# Swapping side chains on a nanobody against a GIY-YIG protein

The target, a GIY-YIG domain-containing protein from Alphaproteobacteria: MREPEWLAKAEQIARCFRATTKNQRGALHSVYVVLLHDPAKAGRWGLYVGQTSRDPDWRFDQHKTGYKASGAVKRFGVRLLPHLVDHLNPMMQWESLEIEAALANALHDGGVAWVEGGH

The starting nanobody: QLQLVETGGGLVKPGGSLRLSCVVSGFTVSSYFMAWVRQAPGKELEWVSDINPDRDSIYYADSVKGRFTISTDNAKNTLYLQMSSLKPEDTAVYYCARPSVEYGVARIYWGQGTQVTVSS

Modelled complex:
């Protein structure tokens, strides 16, 4: 199944973000982005933006098992998109929460109709 | 328009206590991350603590855990730092700050600072 063309724009939007607390003492949090696909809604694609004190790969696996999961990631999560945000991580918790919210909003404003998380 | 004003600094003996206050205007204290950041003479800034009540988020630096408590009072739109078991190493100017991300980059709004001196 072909992934959406707008992923290139989403990458451009995310690559413009900067983390001022990257690698500072106490910087133990990461922002991550998950590609979503809902085959039942005309093959709709979306993005989930989250933050975690864990490794993003581990957090994605946690979502897929249902433990403390986003329902959207459990049901529709396809894969992580680490390239969008790897330049930001790790950062302090306050910044990860702020970037999580701001990135979700920027992706939606940039034309990604289905954005989950960011809260 | 946006202002952060620190008070409550002073001279205190080792083992003593102080409560710092930061009265804010131009925004609601509970809706943003609010931070205490300190700078000892000739040293780099040290991030002491931050809080966002709406996110149920609190952070403390290891150097102050168990001794300092950050809190807010929404009715007074005020941020607090309760400092106990003070040590000479806690001597610094303490700044109230509102860190945020705007247009994909951090922007930190700073108060003018209040001096805390811990000395025999």
């Amino acid at each position: 199944m072909r992934e959406p063309e707008w992923l290139a724009k989403a990458e451009q939007i995310a690559r413009c973000f900067r983390a001022t607390t990257k690698n500072q003492r106490g910087a133990l949090h990461s922002v991550y982005v998950v590609l979503l696909h809902d085959p039942a809604k005309a093959g709709r694609w979306g993005l989930y933006v989250g933050q975690t004190s864990r490794d993003p790969d581990w957090r994605f696996d946690q979502h897929k098992t249902g433990y403390k999961a986003s329902g959207a990631v459990k049901r529709f999560g396809v894969r992580l998109l680490p390239h969008l945000v790897d330049h930001l991580n790790p950062m302090m918790q306050w910044e990860s929460l702020e970037i999580e919210a701001a990135l979700a909003n920027a992706l939606h404003d940039g034309g990604v109709a289905w954005v989950e998380g960011g809260h | 328009q946006l202002q952060l004003v620190e008070t409550g600094g002073g001279l205190v003996k080792p083992g003593g206590s102080l409560r710092l206050s930061c009265v804010v205007s131009g925004f609601t204290v509970s809706s943003y991350f609010m931070a205490w950041v300190r700078q000892a003479p000739g040293k780099e800034l040290e991030w002491v603590s931050d809080i966002n009540p709406d996110r149920d988020s609190i952070y403390y630096a290891d150097s102050v855990k168990g001794r300092f408590t950050i809190s807010t009072d929404n009715a007074k739109n005020t941020l607090y730092l309760q400092m106990s078991s003070l040590k000479p190493e806690d001597t610094a100017v303490y700044y109230c700050a509102r860190p945020s991300v705007e247009y994909g980059v951090a922007r930190i709004y700073w108060g003018q600072g209040t001096q805390v001196t811990v000395s025999s």

The site combined a helical stretch of the target, around Gln93 to Ile99, with a loop around Arg18 and Thr20. The nanobody met the helix with its framework and all three binding loops (CDR1, CDR2 and CDR3), while CDR3 also reached the target loop. Residues are numbered sequentially along each chain, not by an antibody scheme.

All structures and outcomes here are computed predictions, and none was measured in an experiment. Each variant was built on, and compared with, the best design so far, called the working design.

## 1. Arg55→Gly

In CDR2, Arg55 lay against target Leu97, hydrogen-bonded to its backbone and formed a salt bridge with target Glu100. Swapping it for glycine brought a large predicted loss. The nanobody could no longer be placed reliably on the target. Glycine has no side chain to supply those contacts, and it may also have loosened the loop.

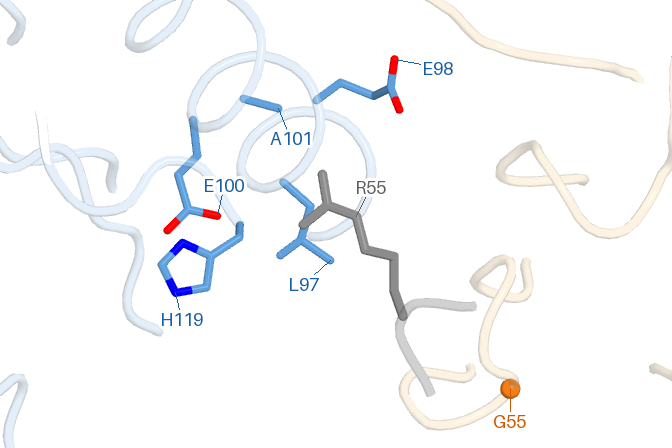
Arg55→Gly laid onto the earlier pose, with the old side chain in gray, the new residue in orange and target residues, including Leu97 and Glu100, in blue. These views use one predicted model apiece and draw its polar contacts as dashes; the text follows the consensus of the predictions, so the two can differ.

## 2. Phe33→Met + Pro99→Ile

Phe33 in CDR1 rested on target Trp94, Leu97 and Glu98, and Pro99 in CDR3 met the same tryptophan. The variant scored far below the working design, and its binding position was uncertain. Losing a flat aromatic face or proline's backbone restraint could have spoiled the fit around Trp94.

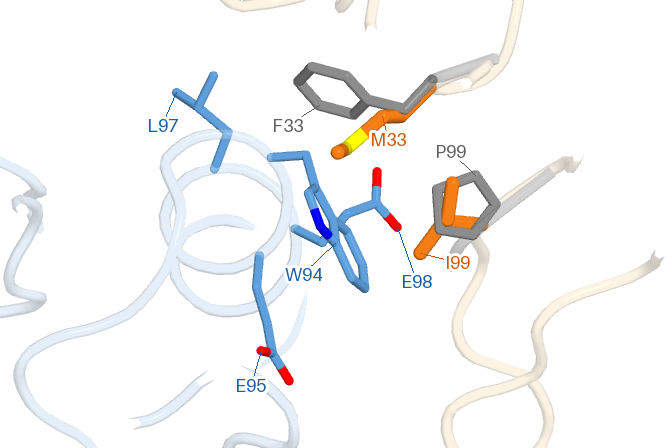
Phe33→Met + Pro99→Ile overlaid on the earlier pose beside target Trp94, Leu97 and Glu98.

## 3. Phe33→Glu + Val101→Ile

Phe33, lying along the target helix, changed together with CDR3's Val101, which touched target Glu98 and Ile99 and hydrogen-bonded to Glu98 through its backbone. The pair was predicted to be severely damaging, and no dependable complex emerged. A negative charge beside target Glu98 is a plausible cause, though the isoleucine may have contributed.

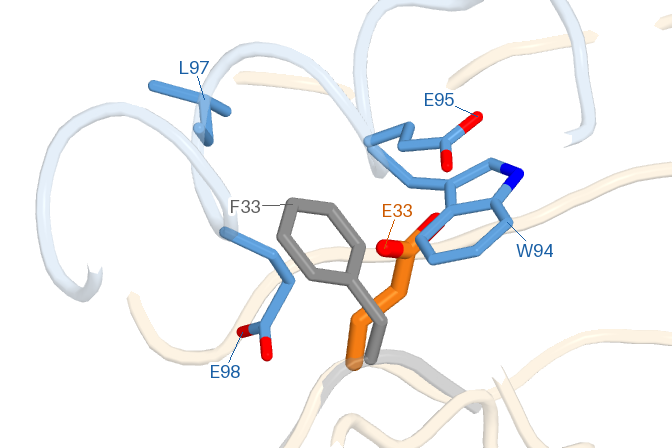
Phe33→Glu overlaid on the earlier pose near target Trp94, Leu97 and Glu98.

## 4. Val101→Arg + Val105→Trp

Of these CDR3 valines, Val101 sat against target Glu98 and Ile99, while Val105 had no lasting contact with the target. The swaps were predicted to destabilize the complex greatly, leaving no trustworthy contacts to inspect. Arginine might seem suited to an acidic helix, but either bulky replacement may have been hard to accommodate.

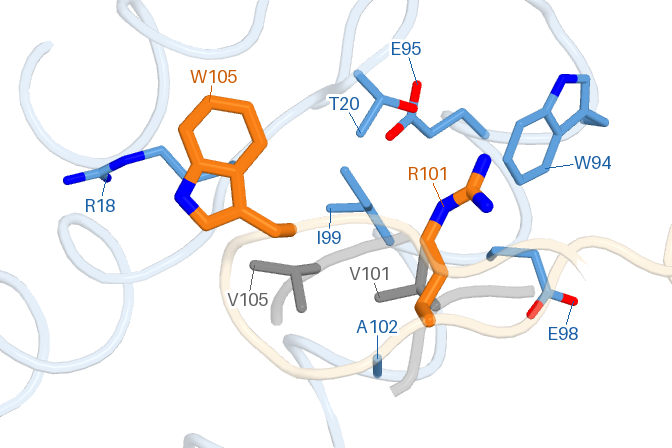
Val101→Arg + Val105→Trp set onto the earlier pose, with target Arg18, Thr20, Glu98 and Ile99.

## 5. Pro99→Val + Val101→Thr

The binder's Pro99 leaned on target Trp94, and its Val101 on target Glu98 and Ile99. This variant was far inferior by the score, so the starting nanobody remained the working design. Its placement was unresolved. Threonine keeps valine's shape but puts a hydroxyl near nonpolar Ile99, and removing proline frees the backbone; either could have mattered.

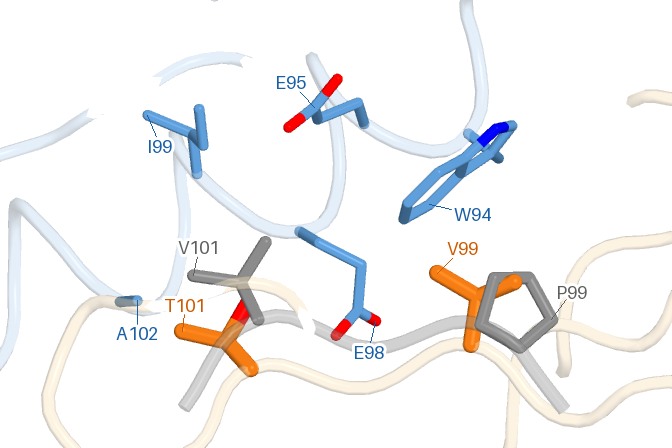
Pro99→Val + Val101→Thr set onto the earlier pose, with target Trp94, Glu98 and Ile99.

## 6. Tyr103→Gly + Gly104→Trp

Further along CDR3, Tyr103 made no consistent target contact, and Gly104 shared a backbone-to-backbone hydrogen bond with target Arg18. The result was a predicted gain, and both swaps entered the working design.

Trp104 kept the backbone bond and settled against target Cys16 and Phe17, while Gly103 grazed Phe17. Binder Ala106 gained contact with target Trp94, though binder Val101 lost touch with target Ile99. The pair probably moved aromatic bulk to where it could cover a nonpolar patch, but neither swap was tested alone.

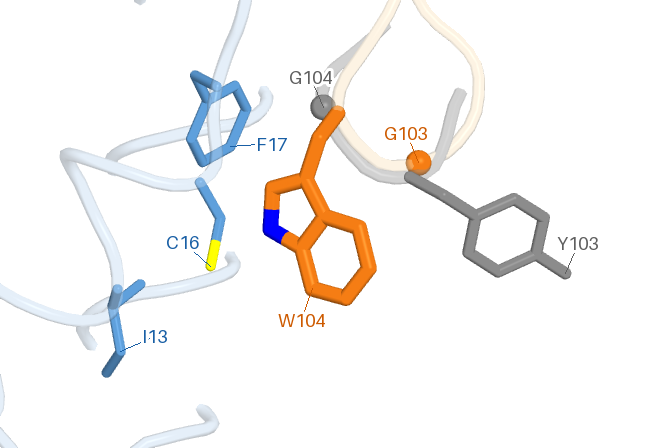
Tyr103→Gly + Gly104→Trp beside target Ile13, Cys16 and Phe17.

## 7. Val101→Tyr

Binder Val101 now rested against target Glu98 and still held its backbone bond to it. Tyrosine scored below the working design.

The new residue touched target Glu95, Glu98 and Ile99 and hydrogen-bonded to Glu95 and the Arg18 backbone. However, its backbone bond to Glu98 disappeared, as did binder Trp104's bond to target Arg18 and binder Ala106's contact with target Trp94. The large ring seems to have made its own contacts at the expense of the loop's seating.

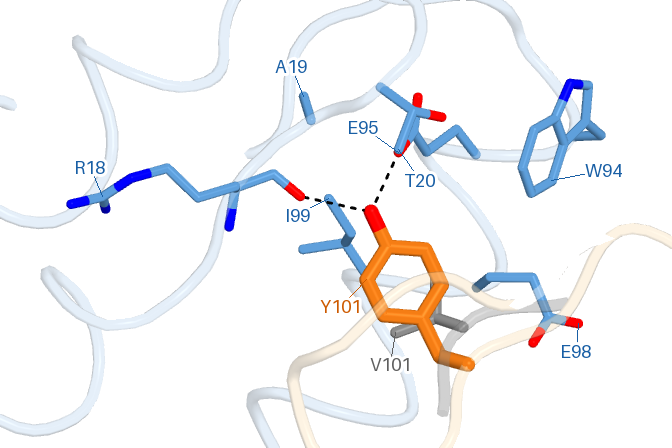
Val101→Tyr among target Arg18, Glu95, Glu98 and Ile99.

## 8. Ile58→Val + Ser100→Asp

Ile58 in CDR2 only brushed target Gln93, and Ser100 in CDR3 skimmed target Trp94 and Glu98. Changing both produced a large predicted loss, with no reliable binding geometry. Repulsion between the new aspartate and target Glu98 is a reasonable suspect, although the valine's share is unknown.

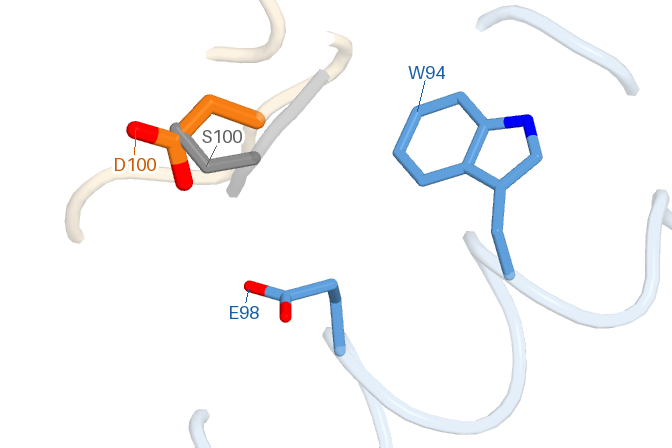
Ser100→Asp next to target Trp94 and Glu98.

## 9. Val101→Leu

Binder Val101 touched target Glu98 but no longer reached Ile99. Leucine was predicted to stabilize the complex and was carried forward.

Leu101 regained target Ile99 while preserving the backbone bond to Glu98. In the framework, Glu46 formed a salt bridge with target Arg25, and Trp47 met target Thr21. Binder Arg55 lost its salt bridge to target Glu100, and binder Ala106 its snug fit against target Thr20. Leucine likely supplied extra nonpolar reach without the disruption tyrosine caused.

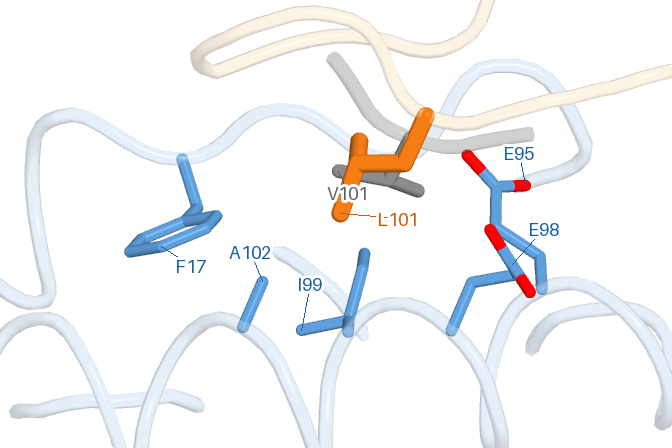
Val101→Leu with target Phe17, Glu98, Ile99 and Ala102.

## 10. Phe33→Tyr + Arg55→Glu

Binder Phe33 covered target Trp94, Leu97 and Glu98, while binder Arg55 lay on Leu97 and now paired its charge with Glu98. The variant was inferior by the score.

The nanobody adopted a different pose, in which Tyr33 hydrogen-bonded to target Arg15 and touched Arg18 and His87, and Glu55 found no stable partner. Reversing a charge beside the acidic helix may have disfavored the original arrangement, as might the added hydroxyl.

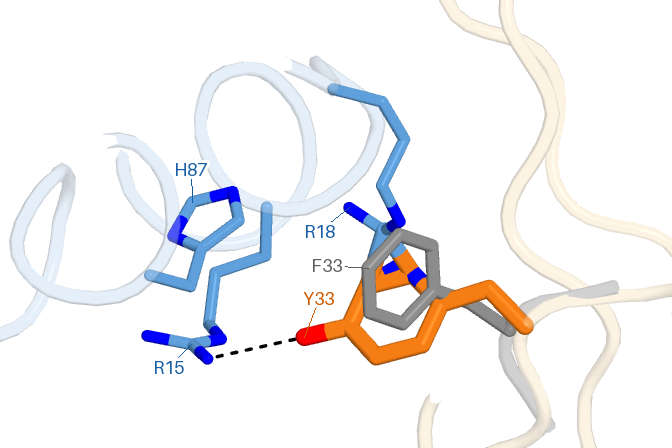
Phe33→Tyr near target Arg15, Arg18 and His87, with the old binder laid onto the new pose.

## 11. Val105→Ile + Ala106→Ser

By now, binder Val105 lay against target Arg18, and binder Ala106 touched target Trp94 and made a backbone hydrogen bond to Thr20. The swaps were predicted to be tolerated, scoring about level with the working design, and were not kept. Those contacts survived, and Ser106 added a hydrogen bond to target Glu95. An extra bond need not bring a net benefit, perhaps because its partners must give up contact with water.

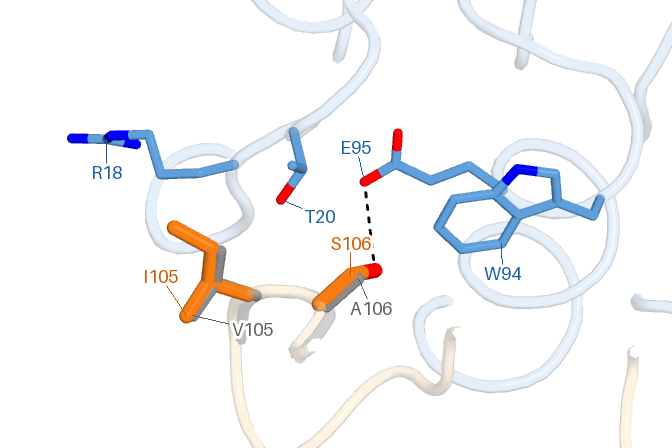
Val105→Ile + Ala106→Ser beside target Arg18, Thr20, Trp94 and Glu95.

## 12. Pro99→Gly + Ser100→Glu

In CDR3, Pro99 sat against target Trp94, and Ser100 made glancing contact with target Glu98. The variant scored far below the working design and could not be positioned with confidence. Glycine may have made the loop too flexible, and glutamate may have repelled Glu98. Both ideas fit the earlier swaps at these positions, though neither was isolated.

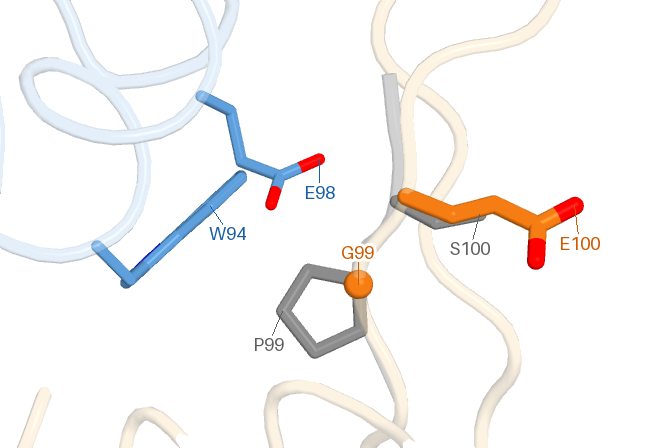
Pro99→Gly + Ser100→Glu superimposed on the earlier pose by target Trp94 and Glu98.

## 13. Ser57→Asn + Leu101→Tyr

Ser57 in CDR2 hydrogen-bonded to target Gln93, and binder Leu101 engaged target Glu98 and Ile99. Together the swaps were predicted to be highly damaging, and no credible arrangement was found. Tyrosine had already fared poorly at position 101, and the longer asparagine may have added a mismatch at Gln93.

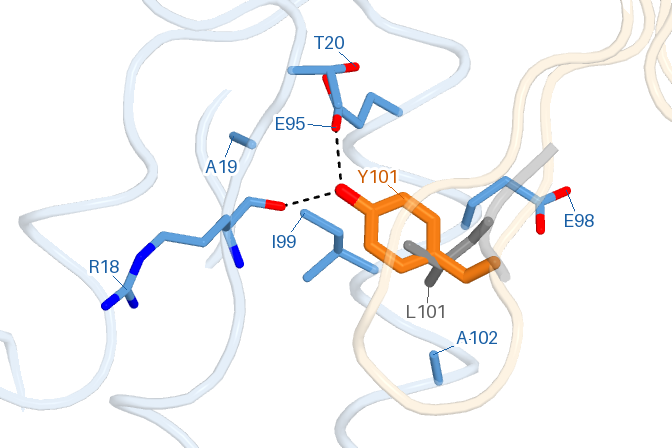
Leu101→Tyr with target Arg18, Glu95, Glu98 and Ile99.

## 14. Asp50→Asn + Leu101→Ile

Asp50 in CDR2 bordered target Trp94, while binder Leu101 touched target Ile99 and held its backbone bond to Glu98. The outcome was a predicted loss.

Asn50 still met Trp94, Ile101 additionally reached target Ala102, and binder Trp104 picked up target Ile13. Yet the backbone bonds from binder position 101 to Glu98 and from binder Ala106 to target Thr20 were gone. Isoleucine branches closer to the backbone than leucine and may have shifted the loop, though an effect of Asn50 cannot be excluded.

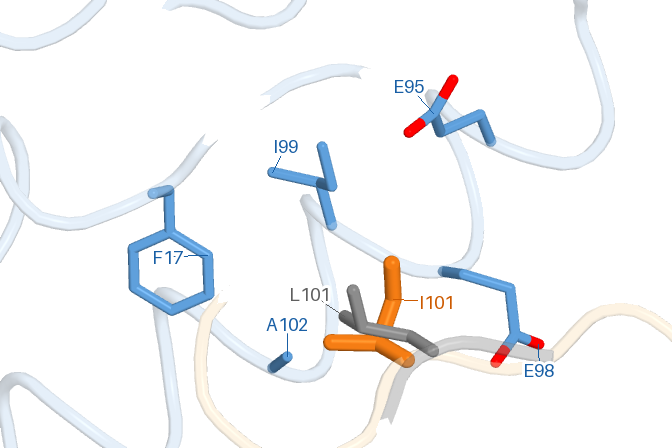
Leu101→Ile among target Phe17, Glu98, Ile99 and Ala102.

## 15. Trp104→Phe + Ala106→Ser

Binder Trp104 covered target Cys16 and Phe17 and bonded to the Arg18 backbone, while binder Ala106 contacted target Thr20 and Trp94. This variant was superior by the score and became the working design.

Both new residues preserved those interactions. Ser106 added a hydrogen bond to target Glu95, and binder Leu101 now reached target Phe17. The smaller ring may have let CDR3 fit more closely. Ser106 had brought no net gain alongside Ile105, so the benefit could stem from phenylalanine or from the combination.

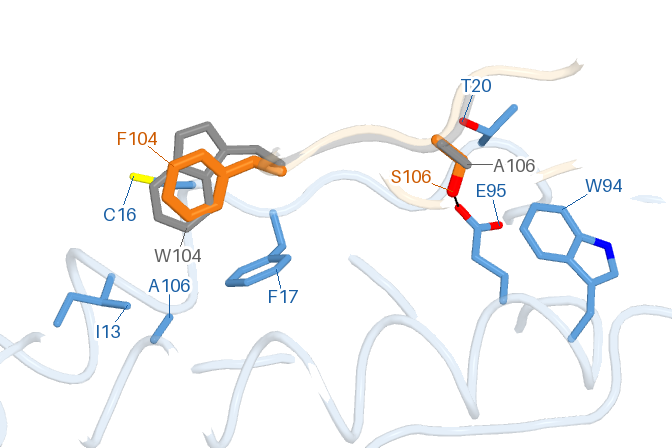
Trp104→Phe + Ala106→Ser with target Cys16, Phe17, Thr20, Trp94 and Glu95.

## 16. Ile58→Asn + Ser100→His

Binder Ile58 lightly touched target Gln93, as binder Ser100 did target Trp94 and Glu98. The pair was predicted to be roughly neutral, leaving the working design unchanged. Asn58 made a backbone hydrogen bond to Gln93 and His100 bonded to Glu98, but binder Arg55 lost its salt bridge to that glutamate. The gains and the loss may have cancelled.

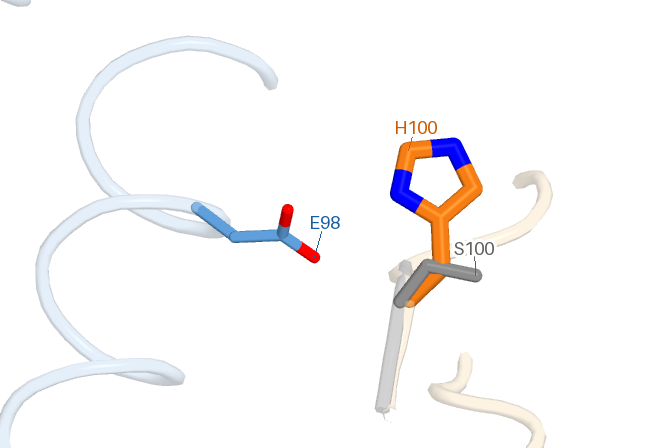
Ser100→His beside target Glu98.

## The final design

The best design came from variant 15: QLQLVETGGGLVKPGGSLRLSCVVSGFTVSSYFMAWVRQAPGKELEWVSDINPDRDSIYYADSVKGRFTISTDNAKNTLYLQMSSLKPEDTAVYYCARPSLEGFVSRIYWGQGTQVTVSS

It carried Val101→Leu + Tyr103→Gly + Gly104→Phe + Ala106→Ser, all in CDR3. It scored far above the starting nanobody, and its interface was predicted with confidence.

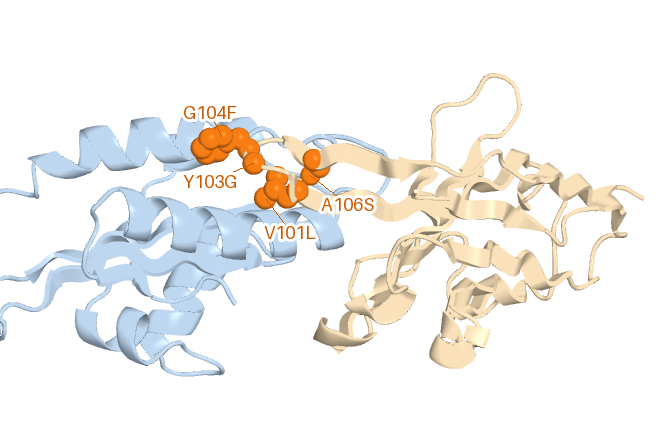
The whole final complex, with the target in pale blue, the binder in pale orange and side chains that differ from the start as orange spheres.

## What this target wants from a binder

On the helix, the predictions favor keeping target Trp94 surrounded by the binder's Phe33, Trp47, Asp50 and Pro99, a setting rich in rings. Binder Arg55 supplies a long, positive side chain beside target Leu97 and Glu98. The retained contacts also include binder Ser57 with target Gln93, binder Tyr59 with target Met92, and binder Glu46 with target Arg25.

In CDR3, they favor leucine at 101 to span target Phe17 and Ile99, and glycine at 103 together with an aromatic ring at 104 over target Cys16 and Phe17. The best combination had phenylalanine at 104 and a small, polar serine at 106 facing target Glu95. Every predicted gain preserved the backbone bonds to target Arg18 and Glu98.

The predictions argue against glycine at binder position 55 and tyrosine at 101. With less certainty, because the swaps came in pairs, they disfavor replacing Phe33 or Pro99 and placing acidic residues at binder positions 33, 55 or 100, near the target's glutamates. Overall, they favor added nonpolar contact that leaves CDR3's backbone hydrogen bonds intact.